Side-chain swaps in a minibinder against a DUF1990 protein

The target is a DUF1990 domain-containing protein from Pirellulaceae.

Target sequence: MLSFTKPNADSIARFLDQQAKLDFNYPDVGATDGELPSHYDHNSIEEEVGRRATDFQEAKAAMLAWKHFNVGWAAACPTTTPIREGENVAILARISGLWALAACRIIEVLHEESPTSKRFGYSFGTLPGHPEQGEERFEVRCSANGIVTYRITAFFRPNCLSAEIAWPYFRYRFNQFRRQSVDRLRRHVQDSS

Starting binder sequence: SELQRVRREVYAEVLDINEEVHRKAGESGDVSEDEVDRQYEPSSDAIGAALARLHLAQQRAQQ

Every structure and outcome here is a computed prediction about the interface, not a laboratory measurement.

What happens when the binder's leucine 51 is swapped to isoleucine and tyrosine 11 to methionine? They sit in its second and first helices, respectively, and neither has dependable contacts because the starting design cannot be placed reliably on the target.

Result: Predicted binding is about the same, and the start remains the working design. The placement is still too uncertain to interpret.

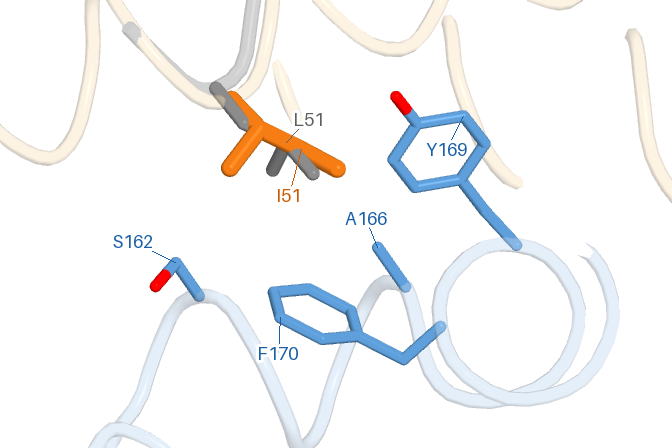
Leucine 51 to isoleucine, with the old side chain gray, the new one orange, and target Ser162, Ala166, Tyr169 and Phe170 blue. In every panel, a dashed line is a polar contact in that particular model; some don't hold up in repeat predictions, and the text doesn't count them.

What does histidine 55 to methionine do? This second-helix histidine likewise has no trustworthy partner on the target.

Result: The step makes little difference to predicted binding and is not kept. The binder still lacks a settled position.

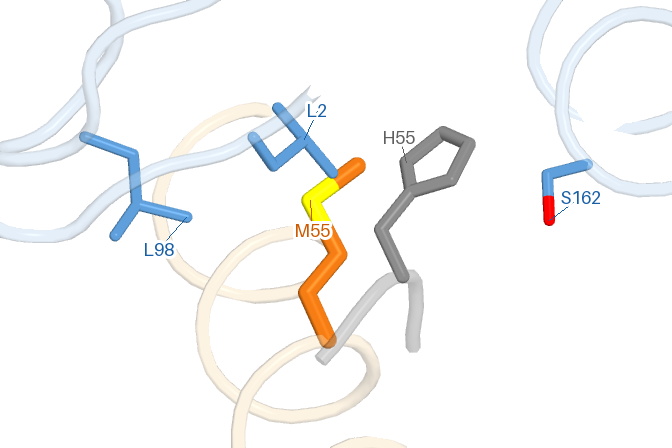
Histidine 55 to methionine, with target Leu2, Leu98 and Ser162.

How do arginine 7 to glutamate and tyrosine 11 to arginine fare together? The positions lie a turn apart in the first helix, their contacts still undefined.

Result: Predicted binding is stronger, and this becomes the working design. The binder now docks confidently, with Glu7 against target Leu161 and Arg11 against target Ile165. Their carbon stems may cover these hydrophobic residues while their charged tips stay in water, but neither swap can be credited alone.

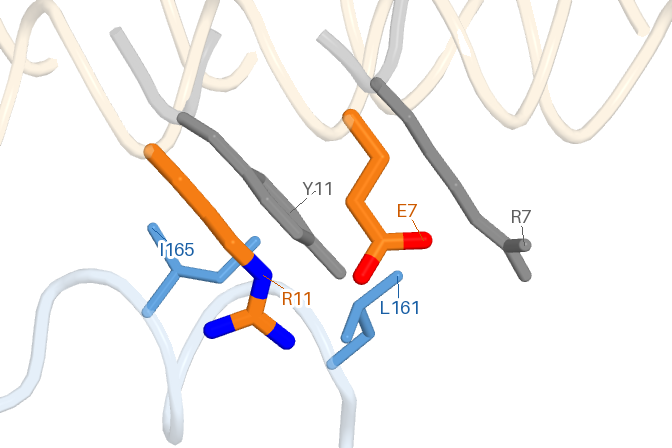
Arginine 7 to glutamate and tyrosine 11 to arginine, with target Leu161 and Ile165.

What follows from glutamate 33 to aspartate? In the second helix, Glu33 rests against target Arg171 and forms a salt bridge with it.

Result: Predicted binding holds roughly steady, and Glu33 stays. The shorter aspartate makes no consistent contact, suggesting that this salt bridge contributes little.

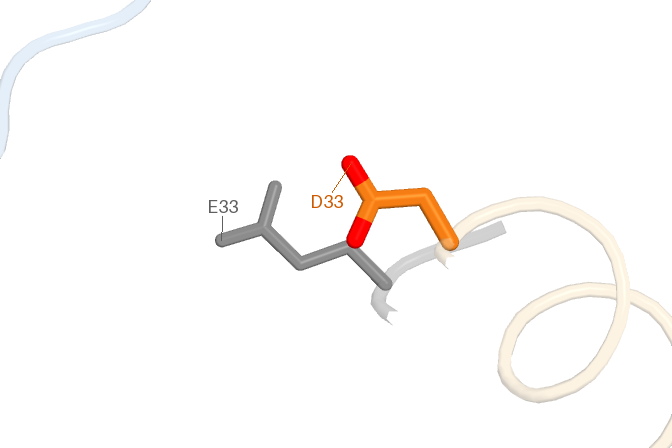
Glutamate 33 to aspartate, with the old binder overlaid on the new pose and no target residue near enough to draw.

What about arginine 11 to tyrosine with tyrosine 40 to phenylalanine? Arg11 touches target Ile165, while Tyr40 in the second helix lies against target Pro168, Tyr169 and Tyr172.

Result: The pair gives weaker predicted binding and is dropped. Phe40 keeps the same partners, and Tyr11 reaches target Leu161, Ser162 and Ile165. Binder Leu15 meets target Ile165 and binder Asp45 gains a backbone hydrogen bond to target Ser96, but binder Leu51 leaves target Ser162. The broader contact does not explain the decline.

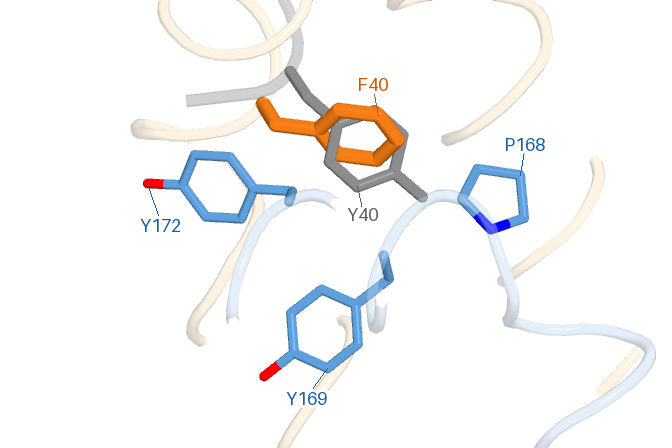
Tyrosine 40 to phenylalanine, with target Pro168, Tyr169 and Tyr172.

What if tyrosine 40 to phenylalanine comes instead with glutamate 7 to tyrosine? Glu7 touches target Leu161, and Tyr40 still sits against target Pro168, Tyr169 and Tyr172.

Result: Predicted binding is essentially unchanged, so neither swap is kept. Tyr7 spans target Leu161 and Ile165, Phe40 preserves the ring's contacts, and binder Glu41 gains a hydrogen bond to target Tyr172. The hydroxyl of Tyr40 seems dispensable, which points tentatively to position 11 for the previous loss.

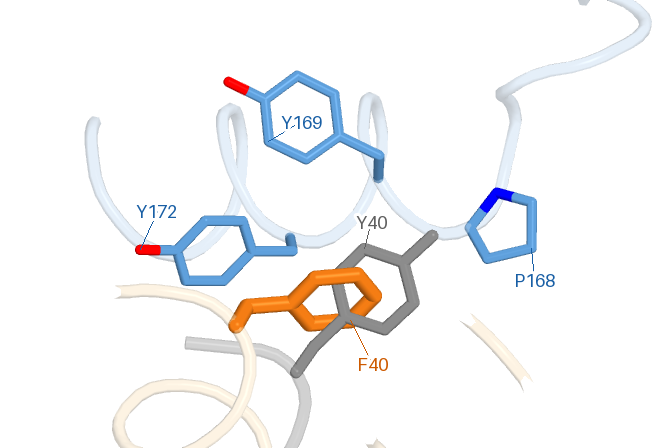
Tyrosine 40 to phenylalanine, beside target Pro168, Tyr169 and Tyr172.

How does the binder respond to tyrosine 40 to arginine and glutamate 41 to isoleucine? Both old residues touch target Tyr172, and Tyr40 also meets target Pro168 and Tyr169.

Result: Predicted binding is weaker, and the step is discarded. The binder can no longer be placed with confidence. A flexible, charged arginine may fit the target's rings poorly, though the loss of Glu41 could also matter.

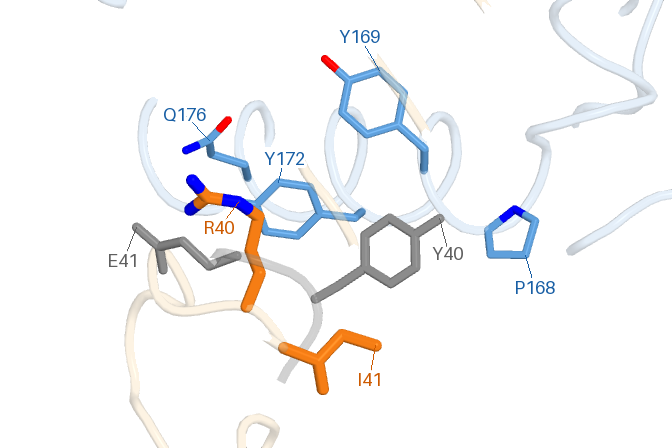
Tyrosine 40 to arginine and glutamate 41 to isoleucine, overlaid on the earlier pose with target Pro168, Tyr169, Tyr172 and Gln176.

What comes of glutamate 20 to aspartate? This first-helix residue has no lasting contact with the target.

Result: Little changes in predicted binding, and Glu20 remains. Aspartate keeps the charge and likewise finds no regular partner, probably explaining the indifference.

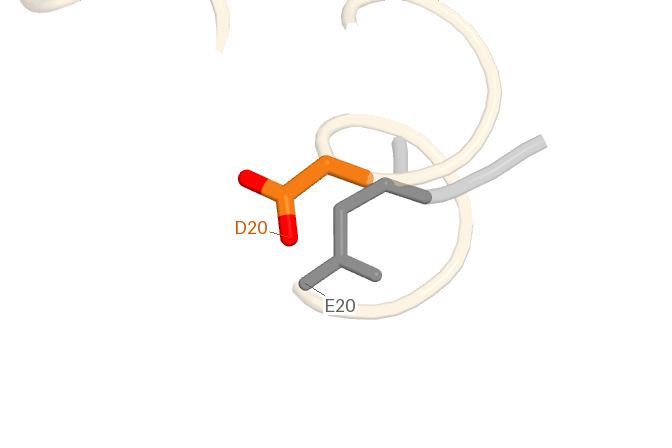
Glutamate 20 to aspartate, with no target residue near enough to draw.

What do histidine 55 to leucine and leucine 56 to lysine do? Late in the second helix, His55 touches target Leu2 and Leu56 touches target Phe4.

Result: Stronger predicted binding brings both into the working design. Leu55 covers target Leu2, Ser3 and Phe4, while Lys56 still meets that phenylalanine. Binder Asp37 loses a hydrogen bond to target Asn175, and binder Ala52 leaves target Leu98. Leucine plausibly suits this largely hydrophobic strand better than histidine, although the step does not separate the swaps.

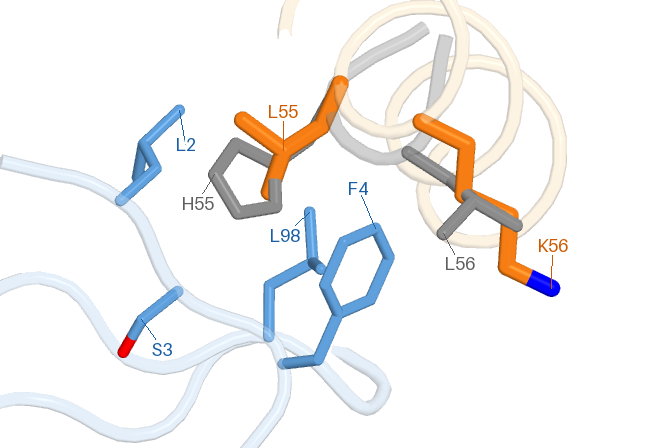
Histidine 55 to leucine and leucine 56 to lysine, with target Leu2, Ser3, Phe4 and Leu98.

What is the effect of arginine 11 to isoleucine with glutamate 33 to threonine? Arg11 lies against target Ile165, and Glu33 now hydrogen-bonds to target Asn175.

Result: Predicted binding is far weaker, and both are rejected. The docking becomes unreliable. Both new side chains branch close to the backbone, which can be awkward in a helix, and losing arginine's reach and charge may also hurt.

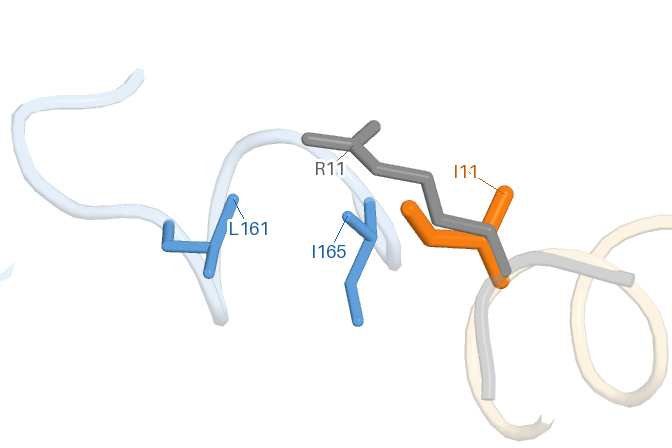
Arginine 11 to isoleucine, with target Leu161 and Ile165.

How does arginine 11 to tyrosine fare alongside glutamine 58 to isoleucine? Arg11 contacts target Ile165, while Gln58 in the second helix only grazes target Leu161 and Ser162.

Result: This step leaves predicted binding much weaker and is not kept. Tyr11 still meets target Ile165, but Ile58 has no stable partner. Binder Ala52 and Leu54 gain target Phe4 and Ser162, respectively. Binder Ser44 loses its hydrogen bond to target Tyr169, and binder Leu51 leaves target Ser162 and Ala166. Every replacement of Arg11 has accompanied a decline, suggesting that it matters, though none was made alone.

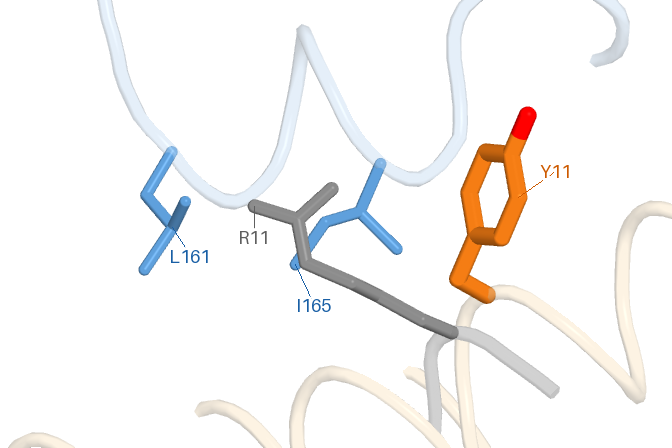
Arginine 11 to tyrosine, with target Leu161 and Ile165.

What happens with proline 42 to alanine? Pro42 sits within the second helix and makes no consistent target contact.

Result: Predicted binding is far stronger, and Ala42 joins the working design. It has no regular partner either, and binder Asn18 loses contact with target Pro168, so contacts do not explain the gain. Proline cannot donate a backbone hydrogen bond and tends to kink helices, so alanine probably steadies the helix carrying most of the interface.

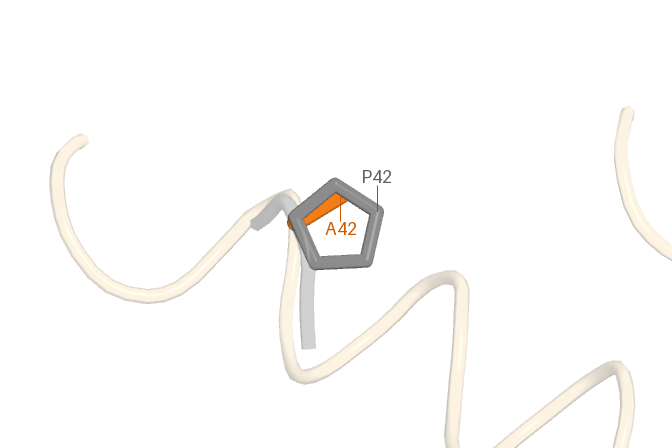
Proline 42 to alanine, with no target residue near enough to draw.

What about glutamate 41 to asparagine with leucine 55 to glutamate? Glu41 leans on target Tyr172, and Leu55 covers target Leu2, Ser3 and Phe4.

Result: Much weaker predicted binding rules out the pair. Asn41 only brushes target Gln176. Glu55 keeps just Leu2 on the target strand and hydrogen-bonds to target Ser162. Binder Gln59 leaves target Phe4, while binder Leu51 gains target Phe170. Placing a charge on a hydrophobic patch is a likely cost, though shortening residue 41 may contribute.

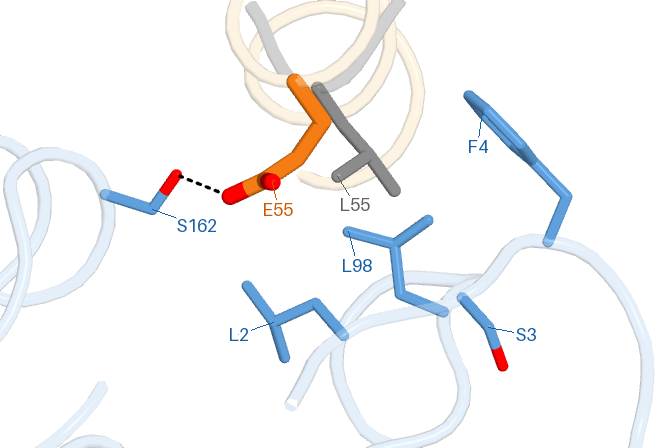
Leucine 55 to glutamate, with target Leu2, Ser3, Phe4, Leu98 and Ser162.

What does valine 14 to leucine change? From the first helix, Val14 nestles against target Ile165 and Ala166.

Result: Predicted binding is weaker, so valine stays. Leu14 touches only target Ala166. Binder Glu7, Asn18 and Glu33 gain target Ile165, Pro168 and Arg179, respectively. However, binder Arg11 loses a salt bridge with target Glu164, binder Tyr40 leaves target Pro168, and binder Ser44 loses a backbone hydrogen bond to target Ser96. The larger side chain may nudge the binder out of position.

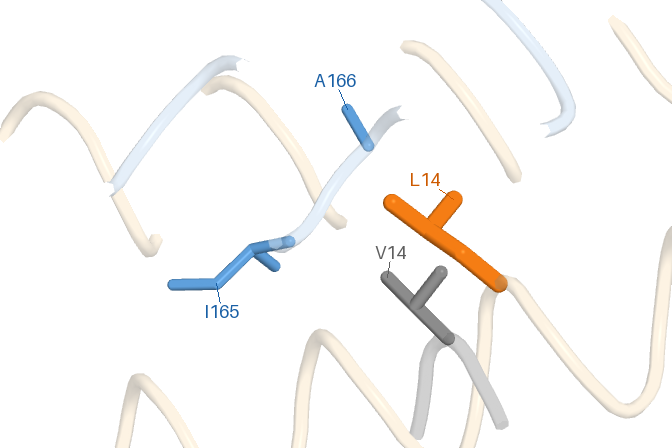
Valine 14 to leucine, with target Ile165 and Ala166.

How do aspartate 37 to glutamate and leucine 51 to phenylalanine fare? In the second helix, Asp37 touches target Tyr172 and forms a salt bridge with target Arg179, while Leu51 meets target Ser162 and Ala166.

Result: The variant is set aside with far weaker predicted binding. Both positions keep their partners, Glu37 adds packing and a hydrogen bond with target Gln176, and binder Asn18 meets target Pro168. Yet binder Arg11 loses its bridge to target Glu164, and binder Ser44 its hydrogen bonds to target Ser96 and Tyr169. Extra bulk at either position may displace these polar links.

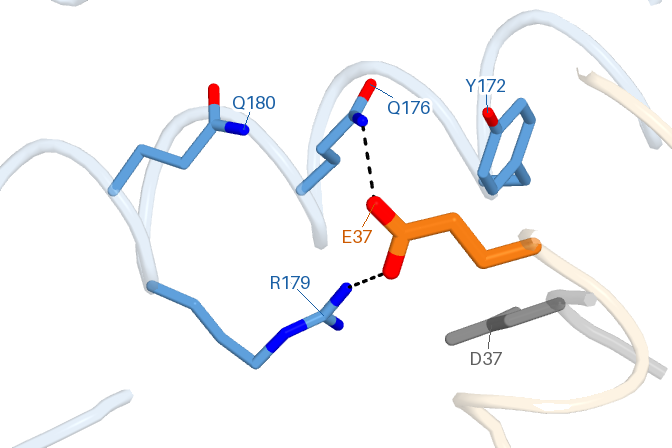
Aspartate 37 to glutamate, with target Tyr172, Gln176, Arg179 and Gln180.

What if valine 14 to leucine is paired with histidine 22 to tyrosine? Val14 touches target Ile165 and Ala166, while His22, further along the first helix, has no regular partner.

Result: Predicted binding stays about level, and the working design stands. Leu14 now keeps both partners, and Tyr22 makes no lasting contact. The gains and losses elsewhere match those for Leu14 alone, so they cannot fully explain that earlier decline. Tyr22 may compensate indirectly, perhaps by helping Leu14 stay on target Ile165.

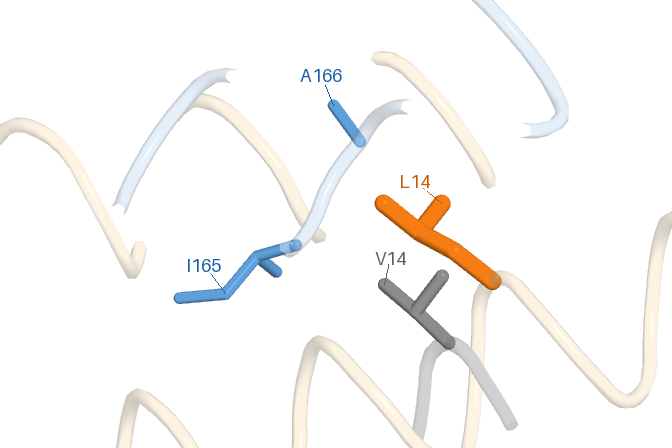
Valine 14 to leucine, beside target Ile165 and Ala166.

What follows from tyrosine 40 to tryptophan with glycine 48 to glutamine? Tyr40 lies against target Pro168, Tyr169 and Tyr172, and Gly48, in the same helix, skims target Ser96 and Leu98.

Result: There is no clear shift in predicted binding, and neither is carried forward. Trp40 keeps the same partners, suggesting room for a larger ring. Gln48 rests on target Ser96, which loses its backbone hydrogen bond with binder Ser44, while binder Asn18 gains target Pro168.

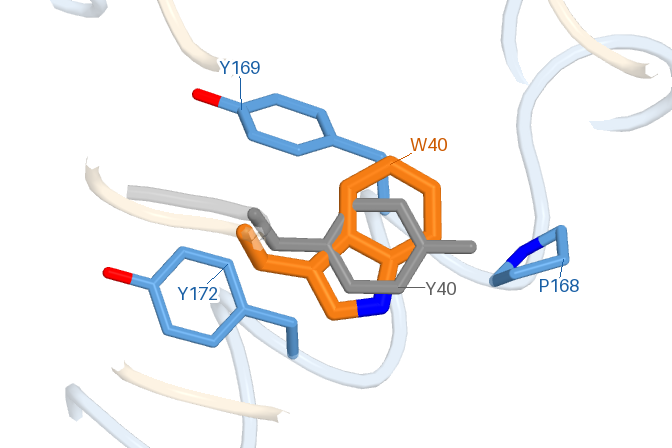
Tyrosine 40 to tryptophan, with target Pro168, Tyr169 and Tyr172.

What does lysine 56 to leucine do? Lys56 lies against target Phe4, and the swap restores the starting residue.

Result: Predicted binding is much the same, and Lys56 stays. Leu56 only grazes target Phe4, so this contact seems minor, and Leu55 probably supplied the earlier joint gain.

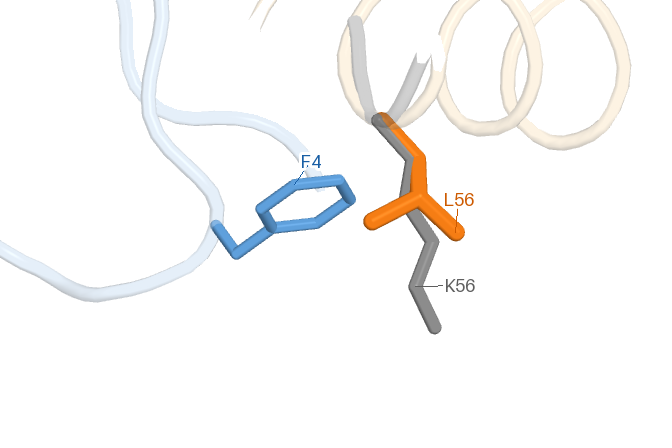
Lysine 56 to leucine, with target Phe4.

Which design is best overall? It carries arginine 7 to glutamate, tyrosine 11 to arginine, proline 42 to alanine, histidine 55 to leucine and leucine 56 to lysine. Its predicted binding is far stronger than the start's, and its interface is modelled confidently.

Final binder sequence: SELQRVEREVRAEVLDINEEVHRKAGESGDVSEDEVDRQYEASSDAIGAALARLLKAQQRAQQ

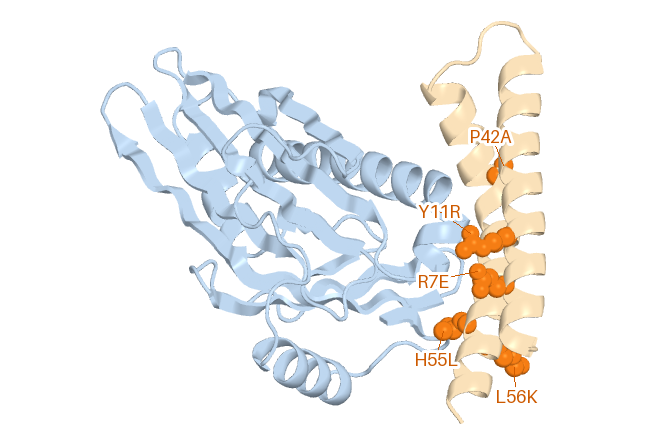
The whole final complex, with the target pale blue, the binder pale orange and side chains that differ from the start as orange spheres.

What does this target want from a binder? The predictions favor a proline-free second helix laid across a largely hydrophobic surface. Binder position 40 suits an aromatic ring against target Pro168, Tyr169 and Tyr172, with Glu41 and Ile47 of the binder supporting it on those tyrosines. Leucine suits position 55 on the target's Leu2 to Phe4 strand, where binder Ala52, Lys56 and Gln59 surround the phenylalanine. Moderately sized aliphatic residues, binder Val14, Leu51 and Leu54, cover target Leu161, Ser162, Ile165 and Ala166.

Among polar residues, the predictions favor binder Glu7 against target Leu161 together with binder Arg11, which lies on target Ile165 and pairs with target Glu164. The best model also joins binder Asp37 to target Arg179, and binder Ser44 to target Ser96 and Tyr169. The predictions argue against proline at 42 and against leucine at 14 on its own. Less certainly, because these swaps came in pairs, they discourage replacing Arg11, putting arginine at 40 or glutamate at 55, giving up Glu41, and enlarging residues 37 and 51 together.